Student: What is the target, and where does the binder sit?

Tutor: It is a glutaredoxin domain-containing protein from Corynebacterium. The site spans an exposed strand, nearby loops and a helix bearing aromatic side chains.

Student: Here is the target sequence: MNINNGVTLYTKDNCPNCTKMKRALDTKNVPYTEVTITPNIATWAKSEGLLQAPILAINTGTSEYLSGGFDRYGVTFAAEHFGGDND

And the starting minibinder: SEEEEEREEEEQLERLLEKLRRELRKRGGDQDFDFRIRVDASAAVPLSRAIERIIEEAEKSKLSEEERIGRILIRILRILRSLSRRSSQQD

Structure prediction before any mutation:
């Protein structure tokens, strides 16, 4: 699956870590696209070895960072790369 | 020969990243997550060298292992940001 440039967060219903991740991204003013996990997305994530929602996908144009589960490091990275005026 | 060197360099980067993933899983506690990083082949050597330096510096620190590993990952991600900005500025 092609990862869109920027930040995409793949979420599902009844997912506390998804809620925590959205709050973390919102707090840092990270622009991101939220996508509901479909069976095809779940299959793709599993093929990447990512077995826990949410799935965070960050594409910088030259590098790709993927994570599954609650990932505070990915949020920091996204904020530093895409967050604009955050110091 | 150049193809063999690139393959070896990419394999070295992947081994370093797998080592880091294992360490983060062991130390995670409530931070149970996994990650993957992919870069262009031209970035594999600079990233590998930077990761080795970061790990060496972190091993000398007085930080807890959890704090050390977290700082290693943040520094790696900042290198990825720097490589991305350099690539986008090239003519």
């Amino acid at each position: 699956m092609n990862i869109n440039n920027g930040v995409t967060l793949y979420t599902k219903d009844n997912c506390p870590n998804c809620t925590k991740m959205k709050r973390a991204l919102d707090t840092k003013n990270v622009p991101y696209t939220e996508v509901t996990i479909t069976p095809n997305i779940a299959t793709w994530a599993k093929s990447e070895g990512l077995l826990q929602a949410p799935i965070l996908a960050i594409n910088t144009g030259t590098s790709e960072y993927l994570s599954g589960g609650f990932d505070r490091y990915g949020v920091t990275f996204a904020a530093e790369h895409f967050g604009g005026d955050n110091d | 020969s150049e193809e063999e060197e690139e393959r070896e360099e990419e394999e070295q980067l992947e081994r370093l990243l797998e080592k880091l993933r294992r360490e983060l899983r062991k130390r995670g506690g409530d931070q149970d997550f996994d990650f993957r990083i992919r870069v262009d082949a031209s970035a594999a050597v600079p990233l590998s060298r930077a990761i080795e330096r970061i790990i060496e510096e972190a091993e000398k620190s007085k930080l807890s292992e959890e704090e050390r590993i977290g700082r290693i990952l943040i520094r790696i991600l900042r290198i990825l940001r720097s490589l991305s900005r350099r690539s986008s500025q090239q003519d």

How do they meet?

Tutor: All structures and binding outcomes here are predictions from modeled interfaces, not measurements. The binder's strand pairs with target Glu64, Leu66 and Gly68, while its third helix lies against target Tyr73, Thr76, Phe77, Glu80 and His81.

Student: The first mutant has binder replacements Gln31→Asp and Ala43→Tyr. Loop residue Gln31 grazes target Arg72; Ala43, in the second helix, has no lasting contact.

Tutor: It scores far above the start and becomes the best design so far. Asp31 forms a salt bridge with Arg72, and binder Leu80 gains target Ser63. Tyr43 makes no lasting contact, so charge pairing is the likelier explanation, though neither replacement is isolated.

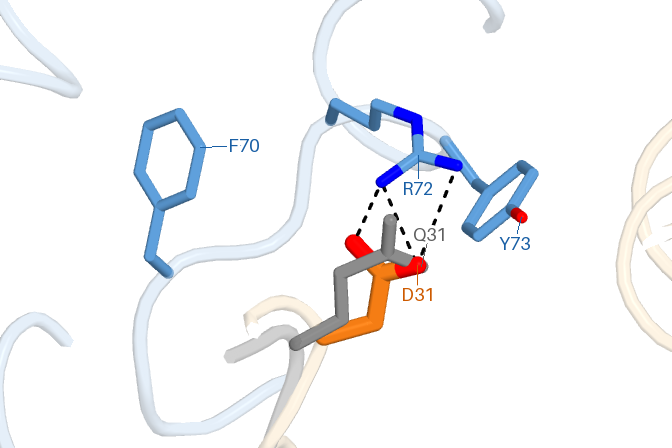
Gln31→Asp near target Arg72, with the old side chain gray, the new one orange and target residues blue. Dashes in these pictures mark polar contacts in a single prediction; only those that persist from model to model count as bonds in the text.

Student: What about Asp40→Lys with Arg81→Ile? Loop residue Asp40 brushes target Thr62; helical Arg81 touches target Glu80 and His81 and hydrogen-bonds to Glu80's backbone.

Tutor: This mutant is predicted to bind more tightly, and both replacements stay. Lys40 still only brushes Thr62, while Ile81 adds target Phe77, perhaps extending the nonpolar core. Binder Arg85 takes over the backbone bond, Ser84 bonds to target His81, and Tyr43 reaches Thr62.

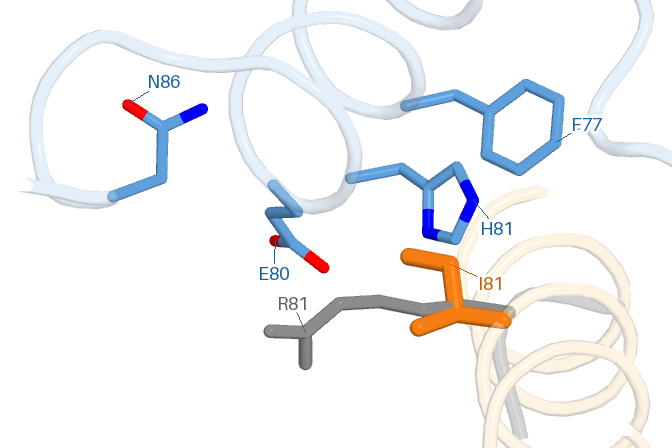
Arg81→Ile beside target Phe77, Glu80 and His81.

Student: And Phe35→Met with Ile74→Leu? Strand residue Phe35 rests against target Tyr65, helical Ile74 against target Tyr73 and Thr76.

Tutor: It scores far below the best design so far. Both keep those partners and Met35 adds target Ser67, though binder Arg78 loses packing against target Glu80. The contacts explain little; losing an aromatic pairing may matter.

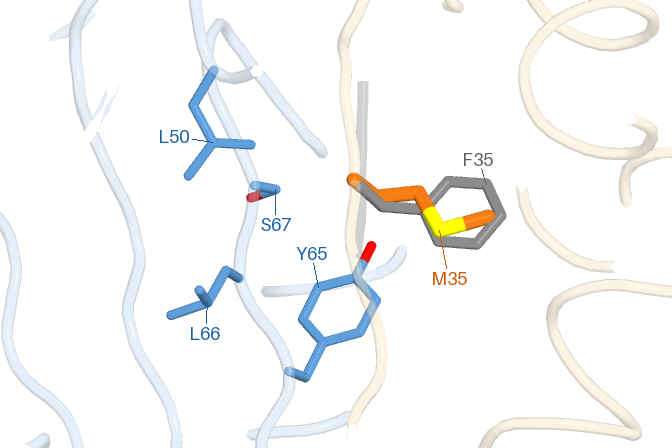
Phe35→Met near target Tyr65 and Ser67.

Student: Take Arg78→Asn and Leu80→Tyr, in the third helix. Arg78 forms a salt bridge with target Glu80; Leu80 touches target Ser63 and Phe77.

Tutor: That is a much poorer predicted binder, with no reliable placement. Asparagine cannot keep the salt bridge, and tyrosine may crowd the leucine's space.

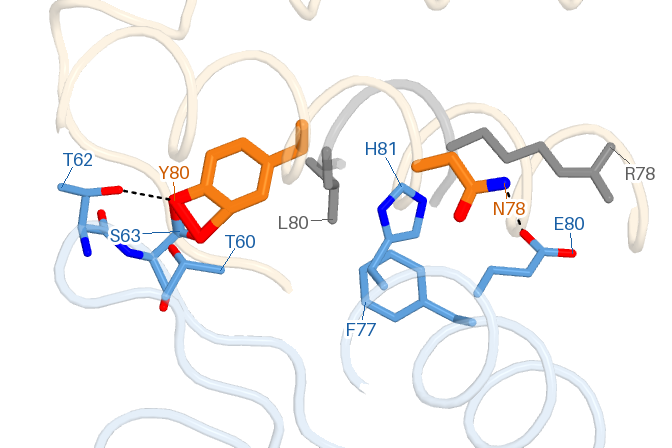
Arg78→Asn and Leu80→Tyr near target Ser63, Phe77 and Glu80.

Student: How about Phe33→Tyr with Arg36→Glu? Loop residue Phe33 contacts target Gly69, Asp71 and Tyr73. Strand residue Arg36 bonds to the backbones of target Glu48 and Leu66.

Tutor: It is predicted to bind far more weakly, and its position is uncertain. Glutamate cannot donate arginine's side-chain hydrogen bond and may be repelled by Glu48; the added hydroxyl could also interfere.

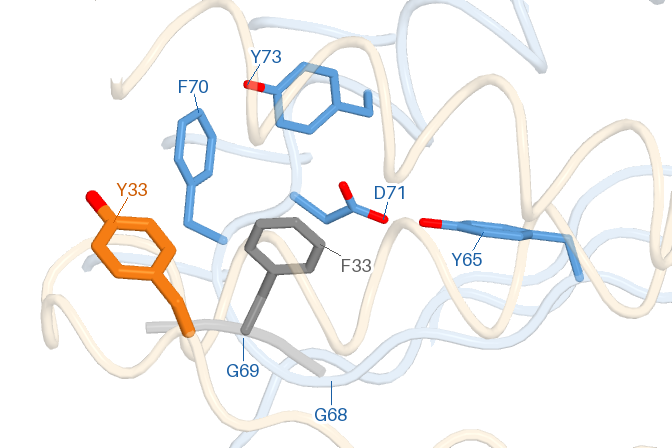
Phe33→Tyr, overlaid on the earlier pose, near target Gly69, Asp71 and Tyr73.

Student: What of Ile81→Val and Ser84→Thr? Ile81 touches target Phe77, Glu80 and His81; Ser84, further along the helix, bonds to His81 and target Thr60's backbone.

Tutor: This scores below the best design so far. Val81 reaches only Phe77, and binder Ile74 loses target Thr76. Thr84 bonds to target Thr60 and Thr62 but merely touches His81. The shorter valine probably covers too little.

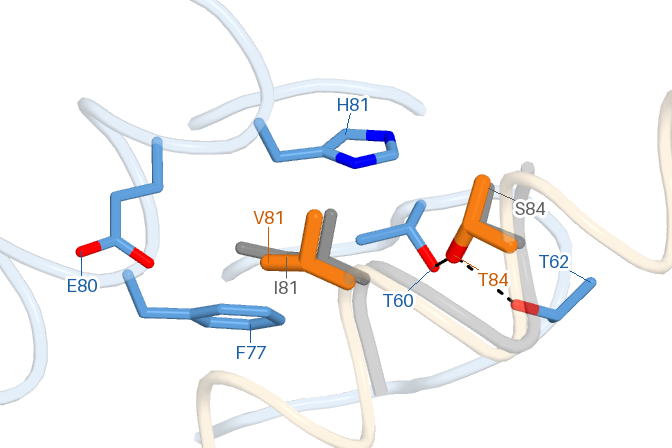
Ile81→Val and Ser84→Thr near target Thr60, Phe77 and His81.

Student: And Ile74→Val alone, where isoleucine meets target Tyr73 and Thr76?

Tutor: It scores about level, so isoleucine stays. Val74 keeps only Tyr73, while binder Ser84 gains a backbone bond with target Thr62. The Thr76 contact seems dispensable, or its loss is offset.

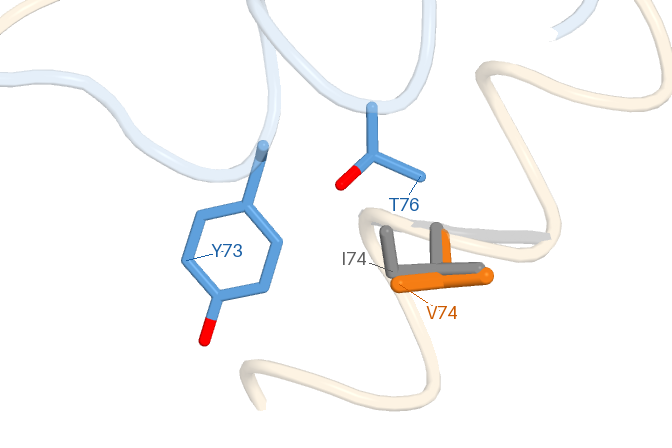
Ile74→Val beside target Tyr73 and Thr76.

Student: Consider Leu80→Lys with Ser84→Tyr. Leu80 lies against target Ser63 and Phe77; Ser84 bonds to target Thr60 and His81.

Tutor: The mutant is a far poorer predicted binder, without a dependable pose. Lysine may bury a charge against Phe77, and tyrosine may be too large for serine's niche.

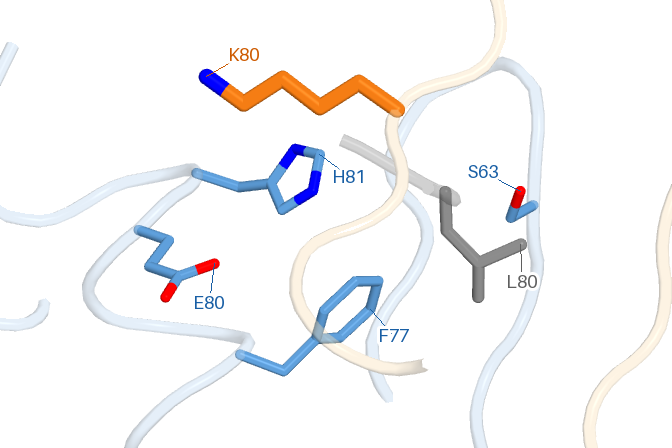
Leu80→Lys near target Ser63 and Phe77.

Student: What about Leu73→Met and Ile81→Met? Helical Leu73 touches target Tyr73, and Ile81 touches target Phe77, Glu80 and His81.

Tutor: It is predicted to bind more weakly. Met73 keeps its partner, while Met81 trades Glu80 for target Thr60. Binder Leu80 loses Phe77, Arg78 loses packing against Glu80, and Ser84 loses its His81 bond, suggesting a disturbed helix fit.

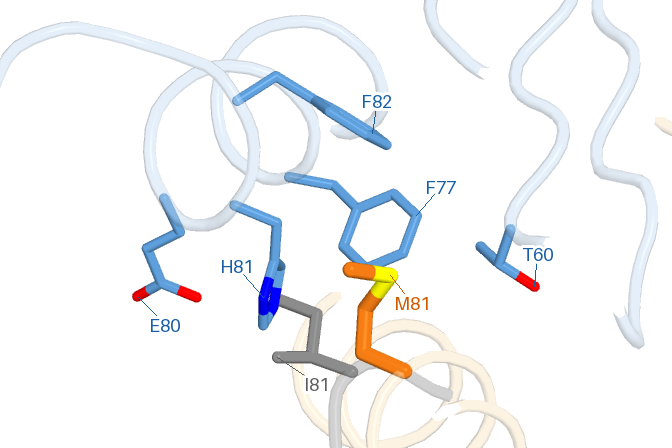
Ile81→Met near target Thr60, Phe77 and His81.

Student: And Phe33→Arg with Arg36→Lys? Phe33 sits against target Gly69, Asp71 and Tyr73; Arg36 bonds to target Glu48 and Leu66.

Tutor: It scores far below the best design so far, and the docking is unresolved. Lysine preserves the charge, so the missing ring or arginine's particular bonding geometry may be responsible.

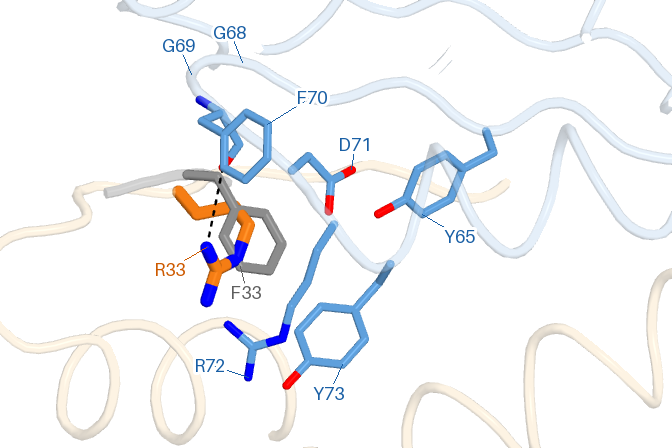
Phe33→Arg near target Gly69, Asp71 and Tyr73.

Student: Take Phe33→Glu and Ile81→Lys, whose original side chains cover target Gly69, Asp71 and Tyr73, and target Phe77, Glu80 and His81, respectively.

Tutor: That is predicted to bind much more weakly, with no trustworthy arrangement. Glu33 could repel Asp71. The starting design has arginine at binder position 81, so positive charge there is an unlikely sole cause.

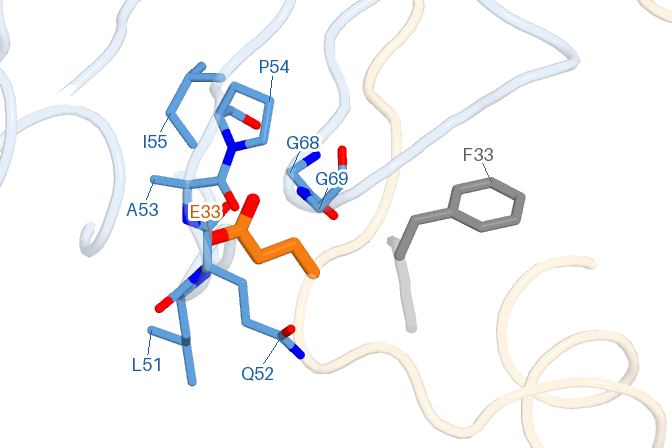
Phe33→Glu, overlaid on the earlier pose, near target Gln52, Gly68 and Gly69.

Student: How about Asp32→Val with Asp34→Thr? Loop residue Asp32 hydrogen-bonds to target Gln52; strand residue Asp34 pairs with target Gly68's backbone.

Tutor: It is a much poorer predicted binder, and no clear pose emerges. Valine's side chain cannot hydrogen-bond, and two branched residues may reshape the entry into the strand.

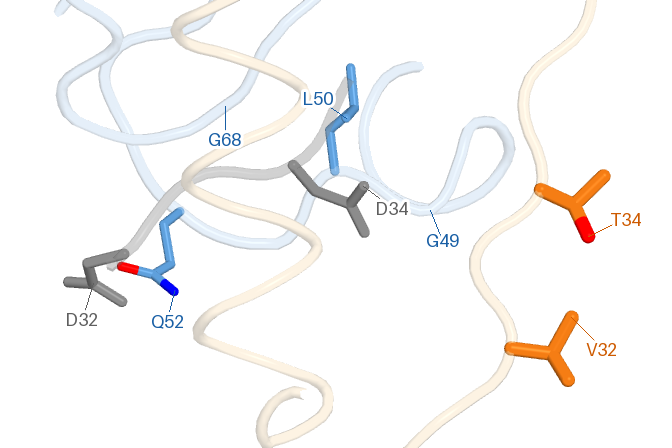
Asp32→Val and Asp34→Thr, overlaid on the earlier pose, near target Gln52 and Gly68.

Student: And Arg36→Leu with Val39→Tyr? Arg36 bonds to target Glu48 and Leu66; loop residue Val39 touches target Ser63.

Tutor: This scores far below the best design so far, with its placement in doubt. Leucine gives up the side-chain bond to Glu48, and tyrosine may not fit valine's space.

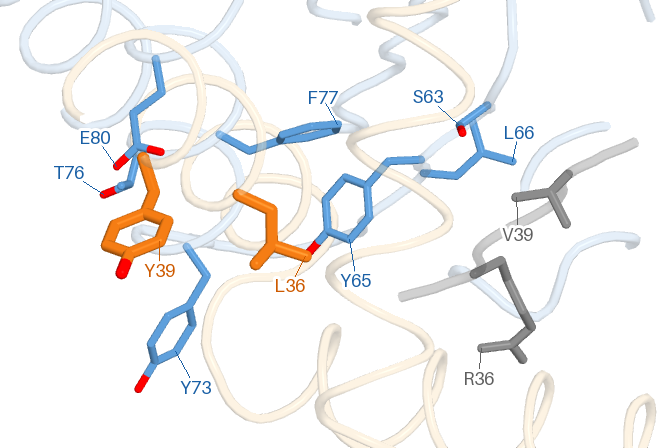
Arg36→Leu and Val39→Tyr, overlaid on the earlier pose, near target Ser63, Tyr65 and Leu66.

Student: What of Ile37→Met and Leu80→Phe? Strand residue Ile37 meets target Tyr65; Leu80 meets target Ser63 and Phe77.

Tutor: It is predicted to bind far more weakly and lacks a convincing pose. Both remain hydrophobic, so shape probably matters: methionine favors strands less, and phenylalanine is bulkier.

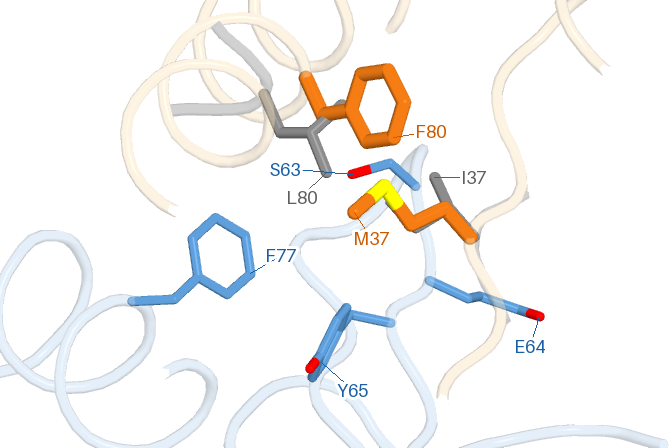
Ile37→Met and Leu80→Phe near target Ser63, Tyr65 and Phe77.

Student: Consider Ile74→Phe with Arg78→His. Ile74 touches target Tyr73 and Thr76, and Arg78 pairs with target Glu80.

Tutor: That makes a far poorer predicted binder. Phe74 keeps only Thr76, and His78 scarcely reaches Glu80. Losing either the Tyr73 contact or the salt bridge could explain it.

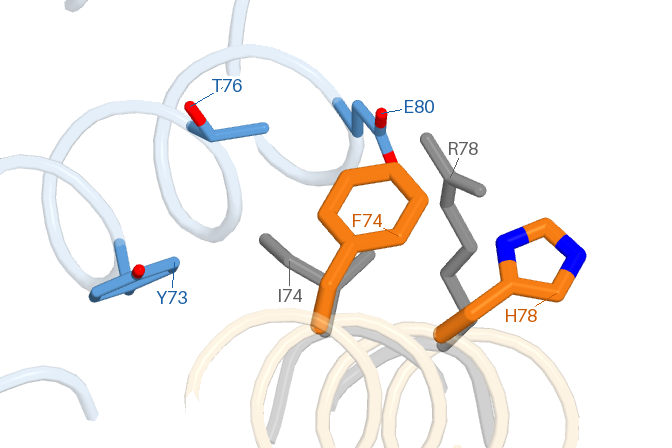
Ile74→Phe and Arg78→His beside target Tyr73, Thr76 and Glu80.

Student: And Phe33→Trp alone, at the ring touching target Gly69, Asp71 and Tyr73?

Tutor: It scores below the best design so far. Trp33 adds a hydrogen bond to Asp71 but loses Gly69, while binder Ser84 and Arg85 lose bonds to target His81 and Glu80. The larger ring may shift the whole binder.

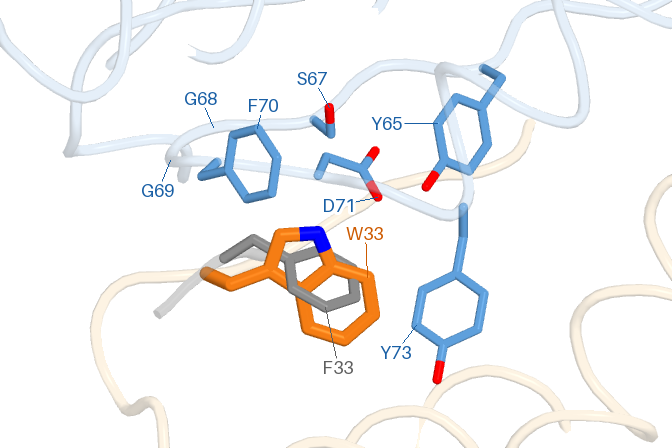
Phe33→Trp near target Gly69, Asp71 and Tyr73.

Student: What about Val39→Ser, where valine rests against target Ser63?

Tutor: It is predicted to bind much more weakly. Ser39 hydrogen-bonds to Ser63, but binder Ser84 and Arg85 lose their bonds to target His81 and Glu80. Valine's nonpolar bulk may help seat the binder.

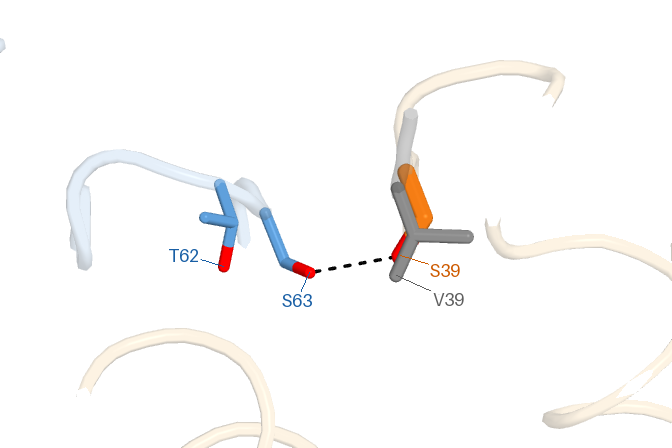
Val39→Ser beside target Thr62 and Ser63.

Student: And Ile74→Met, at the position facing target Tyr73 and Thr76?

Tutor: It is a better predicted binder and is kept. Met74 retains both partners, and binder Ser84 gains a backbone bond with target Thr62. That bond also appears with Val74, so methionine's flexible fit may be the difference.

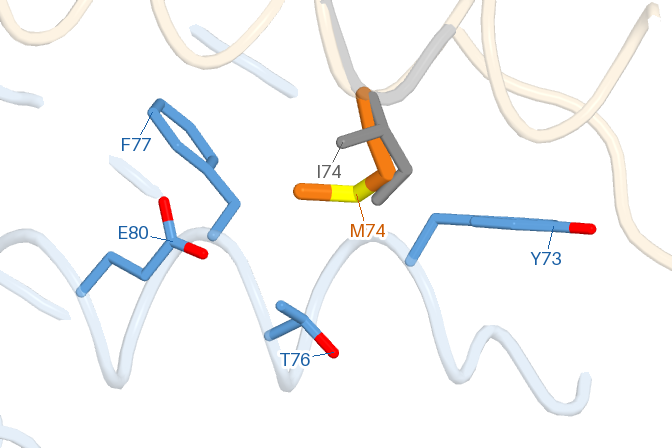
Ile74→Met near target Tyr73 and Thr76.

Student: Which design comes out best overall?

Tutor: That last mutant, carrying Gln31→Asp, Asp40→Lys, Ala43→Tyr, Ile74→Met and Arg81→Ile. It scores far above the start, with a confidently predicted interface.

Its sequence is: SEEEEEREEEEQLERLLEKLRRELRKRGGDDDFDFRIRVKASYAVPLSRAIERIIEEAEKSKLSEEERIGRILMRILRILISLSRRSSQQD

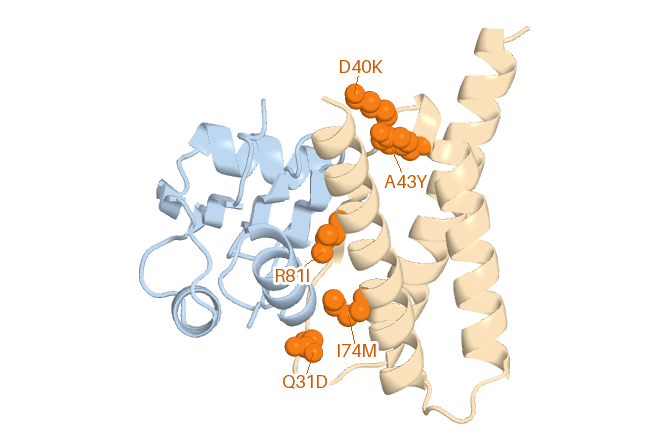
The final complex, with the target pale blue, the binder pale orange and side chains differing from the start as orange spheres.

Student: So what does this target want?

Tutor: The predictions favor a strand paired with target Glu64, Leu66 and Gly68, plus nonpolar cover for target Tyr65, Tyr73 and Phe77. Binder Phe33, Phe35, Ile37, Leu73, Met74, Leu77, Leu80 and Ile81 supply that cover, with Val39 nearby.

Around it, they favor binder Asp31 facing target Arg72, Arg36 and Arg38 facing target Glu48, Arg78 facing target Glu80, and a small polar Ser84.

They disfavor swapping binder Phe33 for tryptophan or Val39 for serine, even for a new hydrogen bond. Rings or charge at binder position 80, and removing Arg36 or Arg78, also look unfavorable, though that evidence comes only from paired replacements.